User: A tyrosine sits beside a phenylalanine on one helix of my target, a DUF4364 domain-containing protein from Pseudobutyrivibrio. How does a minibinder meet that site?

Target: MAEPTMIYKITILELLHRSGFPLSNSQITDFFLEGDLTDYFTAQQAISDDEDAGLIKSVTNHNNTTYSITDEGNKTLELFKEKITPALSKDINKYLKANSISMKEENSYKATYFKADRGGYVVQLRITENEVPTIDVSFHVGSKEIAETLCNNWKVKAQEVYDSLLDILMN

Starting binder: DPKWKDFEINEKDFSRFAKALKGKKVKYPNFKERFKNNGTLYMTKQTFDELVKLAEKSPKVAEKILKDFENYKKSQ

Predicted structure:
């Protein structure tokens, strides 16, 4: 094949997206070769095509070039994410895990509230990373409006709250 | 097509690649002869170094690289 297919270009975007940090040319290429998805030259062409289109960017530190997904790459991935089959998705996760490459963790920012037996409201705020709870906080508040405000802001501010608490407690 | 063209593999770089594959006990007969005969393929020196890293990681990947290079040369 003289030109890489669109699926290989989208696969590179997904691989970088899930990693959440830059990958080297050899790490990206190894995924394709180890899984026998395509040949070396098609894999290299797909990387080049993504870079030329501005979907990934490279940084070279003397002997090591790494690639990361750009904002335009993320937008493109969102448009074509359905082309990644469940089997391919599973292979990506297996590769990242087997090679000790960090994966971007799927955070679940959960917030609920309910009336307390003694009056007021109990608000429960959680972050779950890969189904493991990392923080679980309860607040007793006097009004439904406050409970709703905490729940709504949690989805936007949860990561900042977690980072701040950790920083305060460790210093 | 830009990043993988135009670096002639010299004997030193070929020896590094062959050494990496030899340590993985590659069973491809005439490997050195085949790669040297296909040594008119061009790549950047950085790309060649990354290729060596790939070959050192796995005998399966090393064999696939050799096959891919042979197929590429035939399509020229």
């Amino acid at each position: 094949m003289a030109e890489p297919t669109m699926i290989y270009k989208i696969t590179i975007l997904e691989l970088l997206h899930r990693s959440g940090f830059p990958l080297s040319n050899s790490q990206i290429t190894d995924f394709f070769l180890e899984g026998d998805l395509t040949d070396y030259f098609t894999a290299q062409q797909a990387i080049s095509d993504d870079e030329d289109a501005g979907l990934i960017k490279s940084v070279t530190n003397h002997n090591n070039t790494t690639y990361s997904i750009t904002d335009e790459g993320n937008k493109t991935l969102e448009l074509f994410k359905e082309k990644i089959t469940p089997a391919l998705s599973k292979d990506i996760n297996k590769y990242l895990k087997a090679n000790s490459i960090s994966m971007k963790e799927e955070n679940s920012y959960k917030a609920t509230y309910f009336k307390a037996d003694r009056g007021g409201y109990v608000v429960q705020l959680r972050i779950t990373e890969n189904e493991v709870p990392t923080i679980d906080v309860s607040f007793h508040v006097g009004s439904k409006e406050i409970a709703e405000t905490l729940c709504n802001n949690w989805k936007v501010k949860a990561q900042e709250v977690y980072d701040s608490l950790l920083d305060i407690l460790m210093n | 097509d830009p990043k993988w063209k135009d670096f002639e593999i010299n004997e030193k770089d070929f020896s590094r690649f062959a050494k990496a594959l030899k340590g993985k006990k590659v069973k491809y007969p005439n490997f050195k002869e085949r790669f040297k005969n296909n040594g008119t393929l061009y790549m950047t020196k950085q790309t060649f170094d990354e290729l060596v890293k790939l070959a050192e990681k796995s005998p399966k990947v090393a064999e696939k690289i050799l096959k891919d290079f042979e197929n590429y040369k035939k399509s020229q």

Advisor: Mainly through its fourth and fifth helices. They cover the target's aromatic pair, Tyr40 and Phe41, along with Leu33 and the acidic Asp30, Glu34, Asp36 and Asp39. All structures here are computed, and each replacement's effect is inferred from how a prediction rates the interface, not from measurement.

User: With that design as the baseline, what does Asp1Trp do at the binder's tip?

Advisor: Predicted binding is essentially unchanged. Asp1 only grazes the target's Gln45, whereas tryptophan lies against Tyr40 and Phe41 and hydrogen-bonds to Gln45 through its backbone. Binder Glu50 also gains hydrogen bonds to target Ser26. The added contacts bring no clear benefit, and the baseline stays.

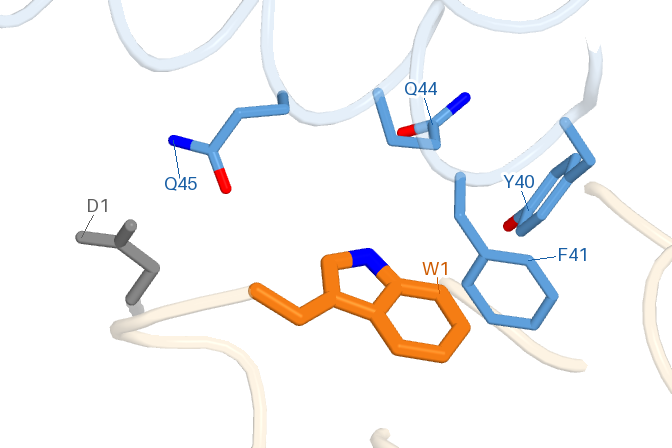
Asp1Trp near target Tyr40, Phe41 and Gln45, with the old side chain gray, the new one orange and target residues blue. In every panel, a dashed line is a polar contact in that particular model; the text follows the consensus of the predictions, so the two can differ.

User: What about Gln46Ala, Leu54Ile and Asp68Ala together?

Advisor: That is a predicted loss. In the baseline, Gln46 hydrogen-bonds to the target's Thr65, Leu54 rests on Ser26, Thr29 and Asp30, and Asp68 lies against Asp39 and Tyr40, bonding to the latter's backbone. Alanine cannot make side-chain hydrogen bonds, and isoleucine branches differently from leucine. The variant has no reliable placement, and no single replacement can be blamed.

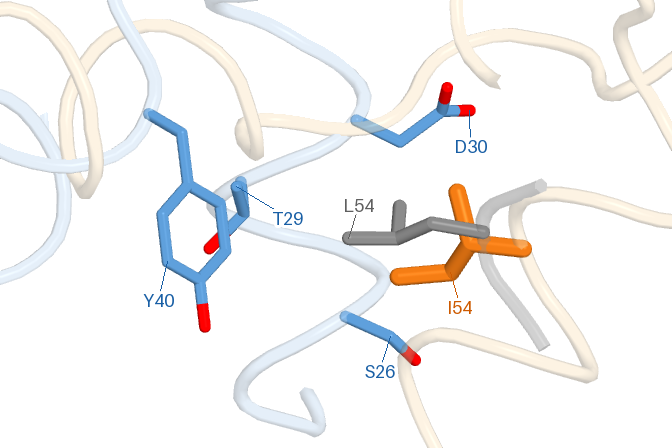
Leu54Ile, overlaid on the earlier pose, near target Ser26, Thr29, Asp30 and Tyr40.

User: And Lys64Gly, in the fifth helix?

Advisor: It makes a poorer predicted binder, with an uncertain pose. Lys64 lies against the target's Leu33, forms a salt bridge with Asp36 and hydrogen-bonds to the backbone of Thr38. Glycine offers neither reach nor charge, and may also loosen the helix.

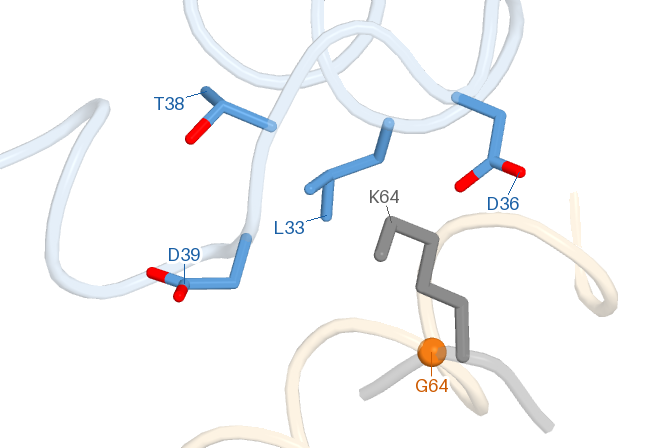
Lys64Gly, overlaid on the earlier pose, near target Leu33, Asp36 and Thr38.

User: How does Leu51Glu fare in the fourth helix?

Advisor: Predicted binding is reduced. Leu51 sits against the target's Tyr40, and a charged carboxylate is probably a poor partner for that ring, though the variant's pose is too uncertain to show this.

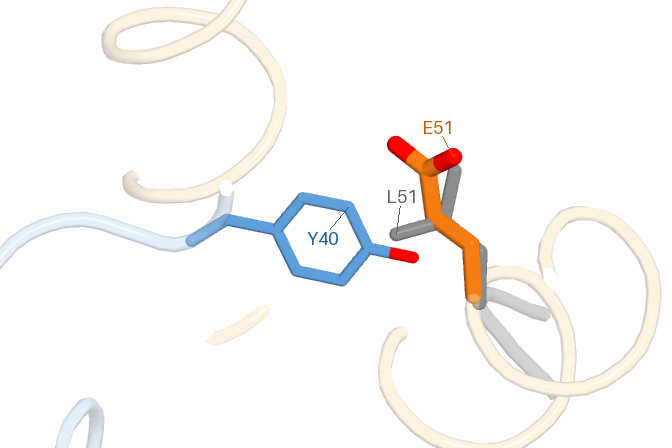
Leu51Glu beside target Tyr40.

User: And next door, Val52Ile?

Advisor: The two designs are about level. Neither side chain steadily touches the target, so the extra methylene has little to act on. Binder Glu50 gains a bond to the backbone of target Ser26, but the baseline stays.

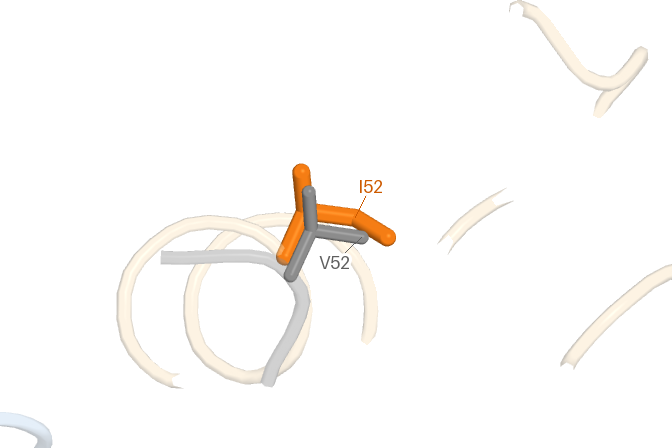
Val52Ile, with no target residue close enough to draw.

User: Suppose one step combines Glu50Asp, Lys64Tyr and Tyr72Ile.

Advisor: The result is expected to be a weaker binder. Glu50 originally touches the target's Asn25, Lys64 pairs with Asp36, and Tyr72 rests on Phe41. This step shortens the first, removes the second's charge and takes away the third's ring. With no dependable pose, their effects cannot be separated.

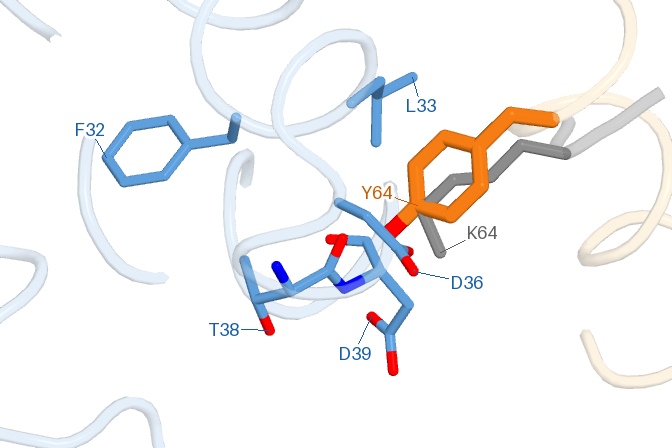
Lys64Tyr, overlaid on the earlier pose, near target Leu33, Asp36 and Thr38.

User: What does Tyr72Phe do alone?

Advisor: Predicted binding is about the same, so it is not adopted. Phenylalanine keeps the ring that meets the target's Phe41, suggesting the hydroxyl matters little. However, the variant's pose is unreliable, so that contact may not survive.

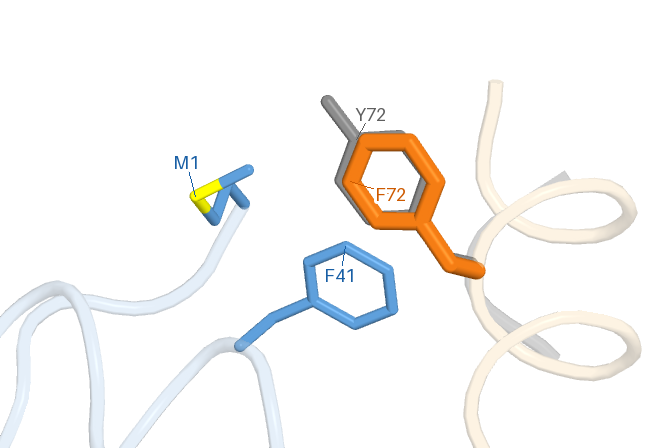
Tyr72Phe near target Met1 and Phe41.

User: What of Pro2Leu and Phe7Ser near the binder's start, with Thr40Val in its third helix?

Advisor: Together they give a predicted gain and become the baseline. None of these positions steadily contacts the target, before or after. Binder Glu50 gains hydrogen bonds to target Ser26, but it also does so with Asp1Trp, without benefit. An effect on the binder's own fold is possible, and no one replacement can take the credit.

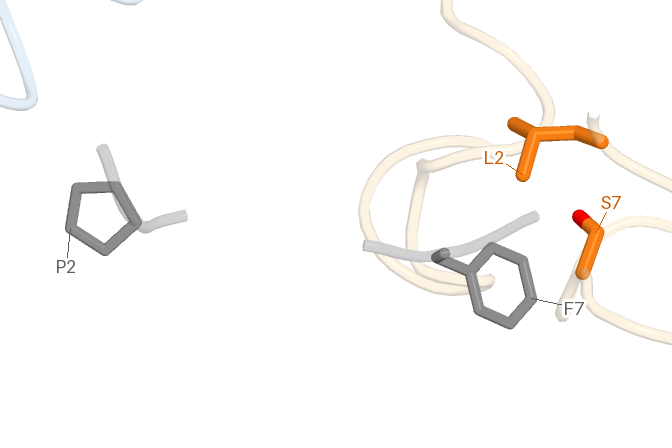
Pro2Leu and Phe7Ser, with the old binder overlaid on the new pose and no target residue close enough to draw.

User: From there, Val61Leu in the fifth helix?

Advisor: It is inferior by the score. Val61 fits against the target's Leu33 and Glu34. The larger leucine may crowd that spot, although no trustworthy pose emerges to confirm it.

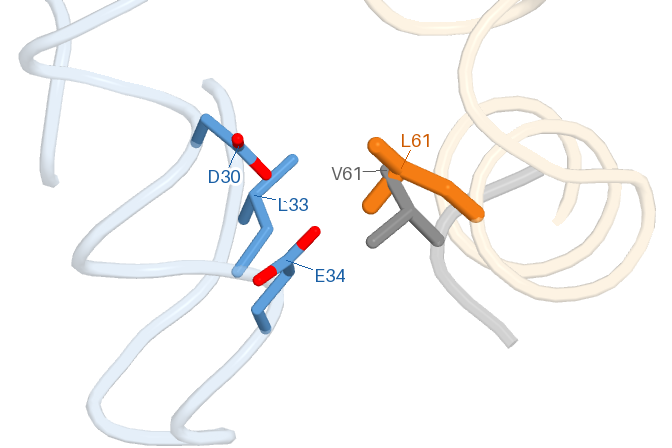
Val61Leu near target Asp30, Leu33 and Glu34.

User: And Lys24Gln, in the first helix?

Advisor: That is a large predicted gain, and it is carried forward. Neither residue has a steady target contact, yet the interface shifts. Binder Met43 now meets target Tyr40, Ser58 hydrogen-bonds to Glu34, and Lys60 settles against Glu34. Meanwhile, binder Lys64 lets go of Asp36 and Thr38. The effect seems indirect, and the contacts do not reveal its cause.

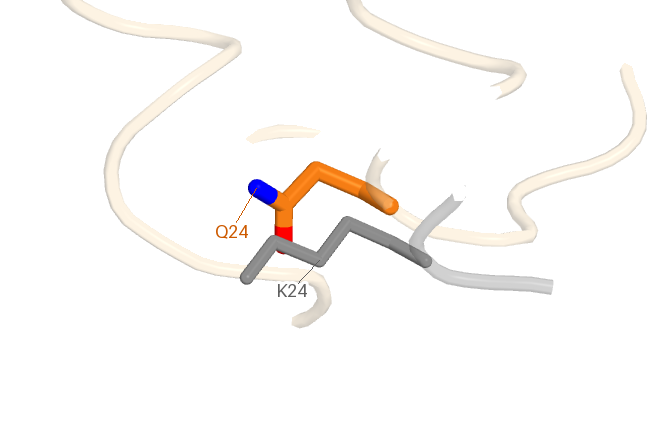
Lys24Gln, with no target residue close enough to draw.

User: What happens with Asp68Asn?

Advisor: Predicted binding is sharply reduced from the new baseline. Asparagine keeps the contacts with the target's Asp39 and Tyr40, including the backbone hydrogen bond, and adds Phe41. Binder Lys64 regains its salt bridge to Asp36, while Met43 leaves Tyr40. These shifts hardly explain so large a loss. Perhaps the charged carboxylate accepts the backbone bond better than an amide does.

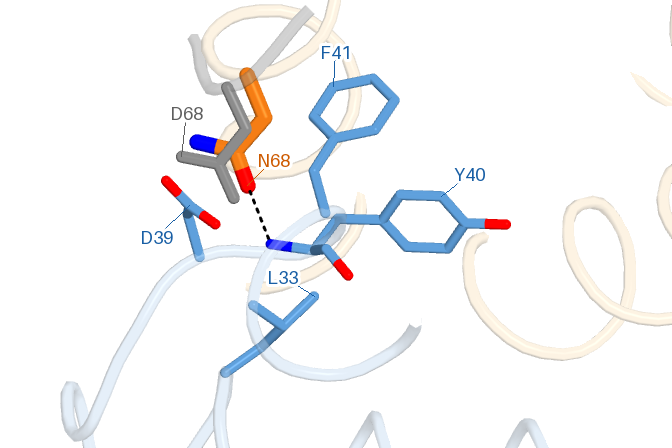
Asp68Asn near target Asp39, Tyr40 and Phe41.

User: And Glu50Asp on its own?

Advisor: This gives a poorer predicted binder. Glu50 touches the target's Asn25 and hydrogen-bonds to both the side chain and backbone of Ser26. Aspartate, with the same charge but one carbon fewer, only brushes them, so reach seems to matter. Binder Gln46 also loses its bond to Thr65, and Leu54 its contact with Leu33.

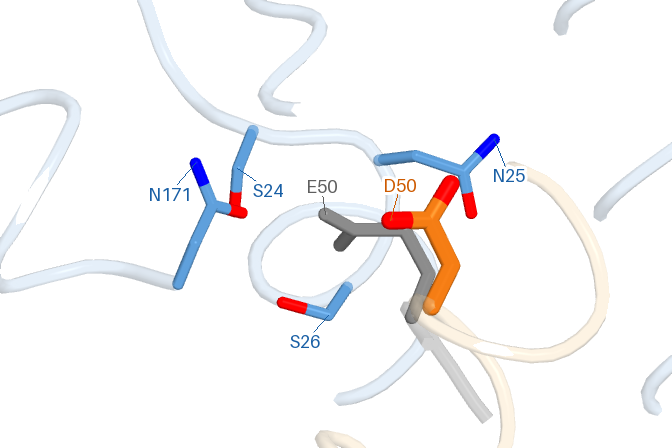
Glu50Asp near target Asn25 and Ser26.

User: How about reversing a charge with Lys60Glu?

Advisor: The reversal brings a predicted loss. Lys60 bonds to the backbone of the target's Glu34 and forms a salt bridge with Asp36. Glutamate holds no steady contact, probably because those acids repel it. Binder Lys57 and Lys64 pick up salt bridges to Glu34 and Asp36 respectively, but Ser58 loses Glu34 and Leu54 loses Leu33.

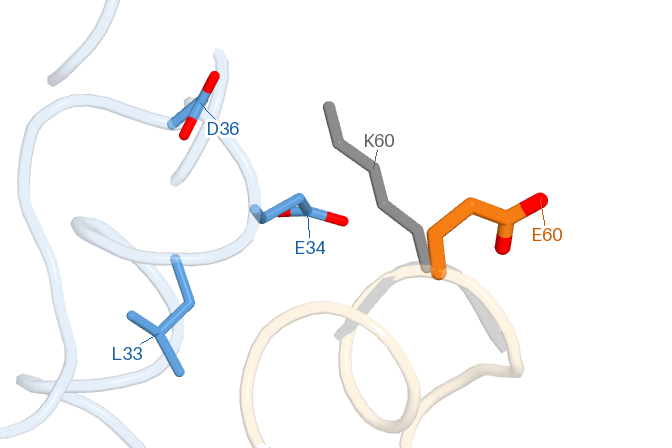
Lys60Glu near target Leu33, Glu34 and Asp36.

User: And the same reversal one turn along, Lys64Glu?

Advisor: It is expected to be a far weaker binder, and it has no reliable pose. In this baseline Lys64 touches only the target's Leu33, but the acidic loop holding Asp36 and Asp39 is close. A long, positive side chain plausibly suits that setting, which also fits the earlier losses involving glycine and tyrosine.

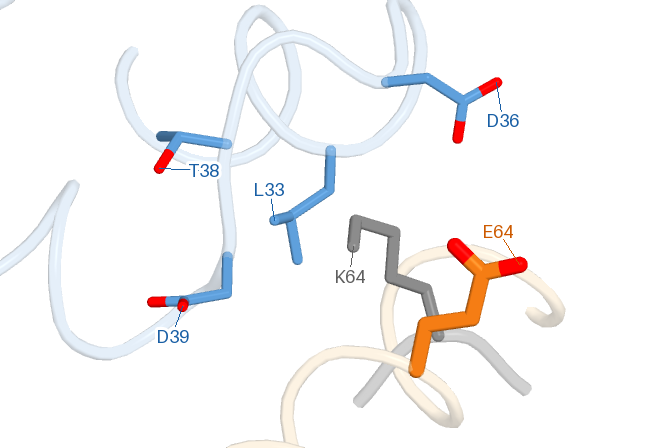
Lys64Glu, overlaid on the earlier pose, near target Leu33, Asp36 and Asp39.

User: What does Phe69Trp do?

Advisor: It is far inferior by the score. Both rings lie against the target's Tyr40 and Phe41, so the contacts alone do not explain the drop. The bulkier indole may fit less well between the two proteins.

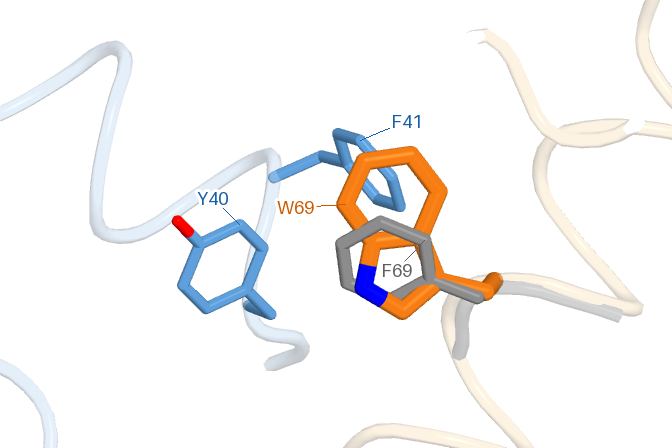
Phe69Trp beside target Tyr40 and Phe41.

User: And Asn38Asp, in the binder's third helix?

Advisor: Predicted binding is improved, and the replacement is kept. Neither residue steadily touches the target, and the only contact change is that binder Leu54 leaves target Leu33. The contacts leave this gain unexplained.

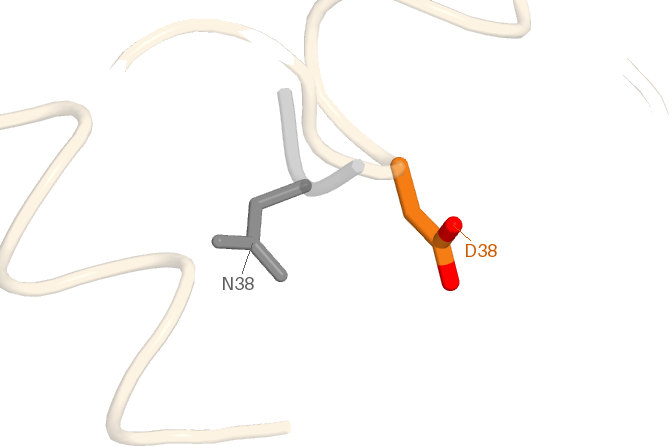
Asn38Asp, with no target residue close enough to draw.

User: Which design comes out best overall?

Advisor: The one carrying Pro2Leu, Phe7Ser, Lys24Gln, Asn38Asp and Thr40Val. It is a far better predicted binder than the start, with a confidently modelled interface.

Final binder: DLKWKDSEINEKDFSRFAKALKGQKVKYPNFKERFKNDGVLYMTKQTFDELVKLAEKSPKVAEKILKDFENYKKSQ

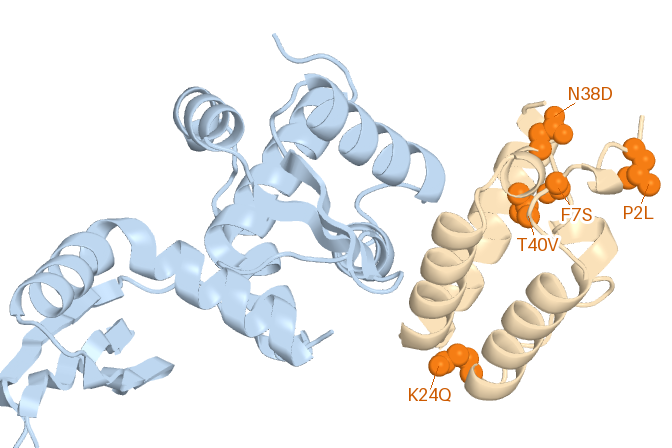
The final complex, with the target pale blue, the binder pale orange and side chains that differ from the start as orange spheres.

User: So what does this target want from a binder?

Advisor: The predictions favor nonpolar cover for the target's Tyr40 and Phe41, supplied by binder Met43, Leu51, Leu54, Phe69 and an aromatic ring at 72. Beside target Leu33, they favor a compact valine at binder position 61. They prefer lysines at 60 and 64 near the acidic Glu34 and Asp36, glutamate at 50 to reach Ser26, and aspartate at 68 for the backbone of Tyr40.

They disfavor acids at binder positions 51, 60 and 64, glycine at 64, extra bulk at 61 and 69, a shorter side chain at 50 and an amide at 68. Every predicted gain comes from positions without steady target contact, so the favored approach is to preserve the binding face and explore the scaffold behind it.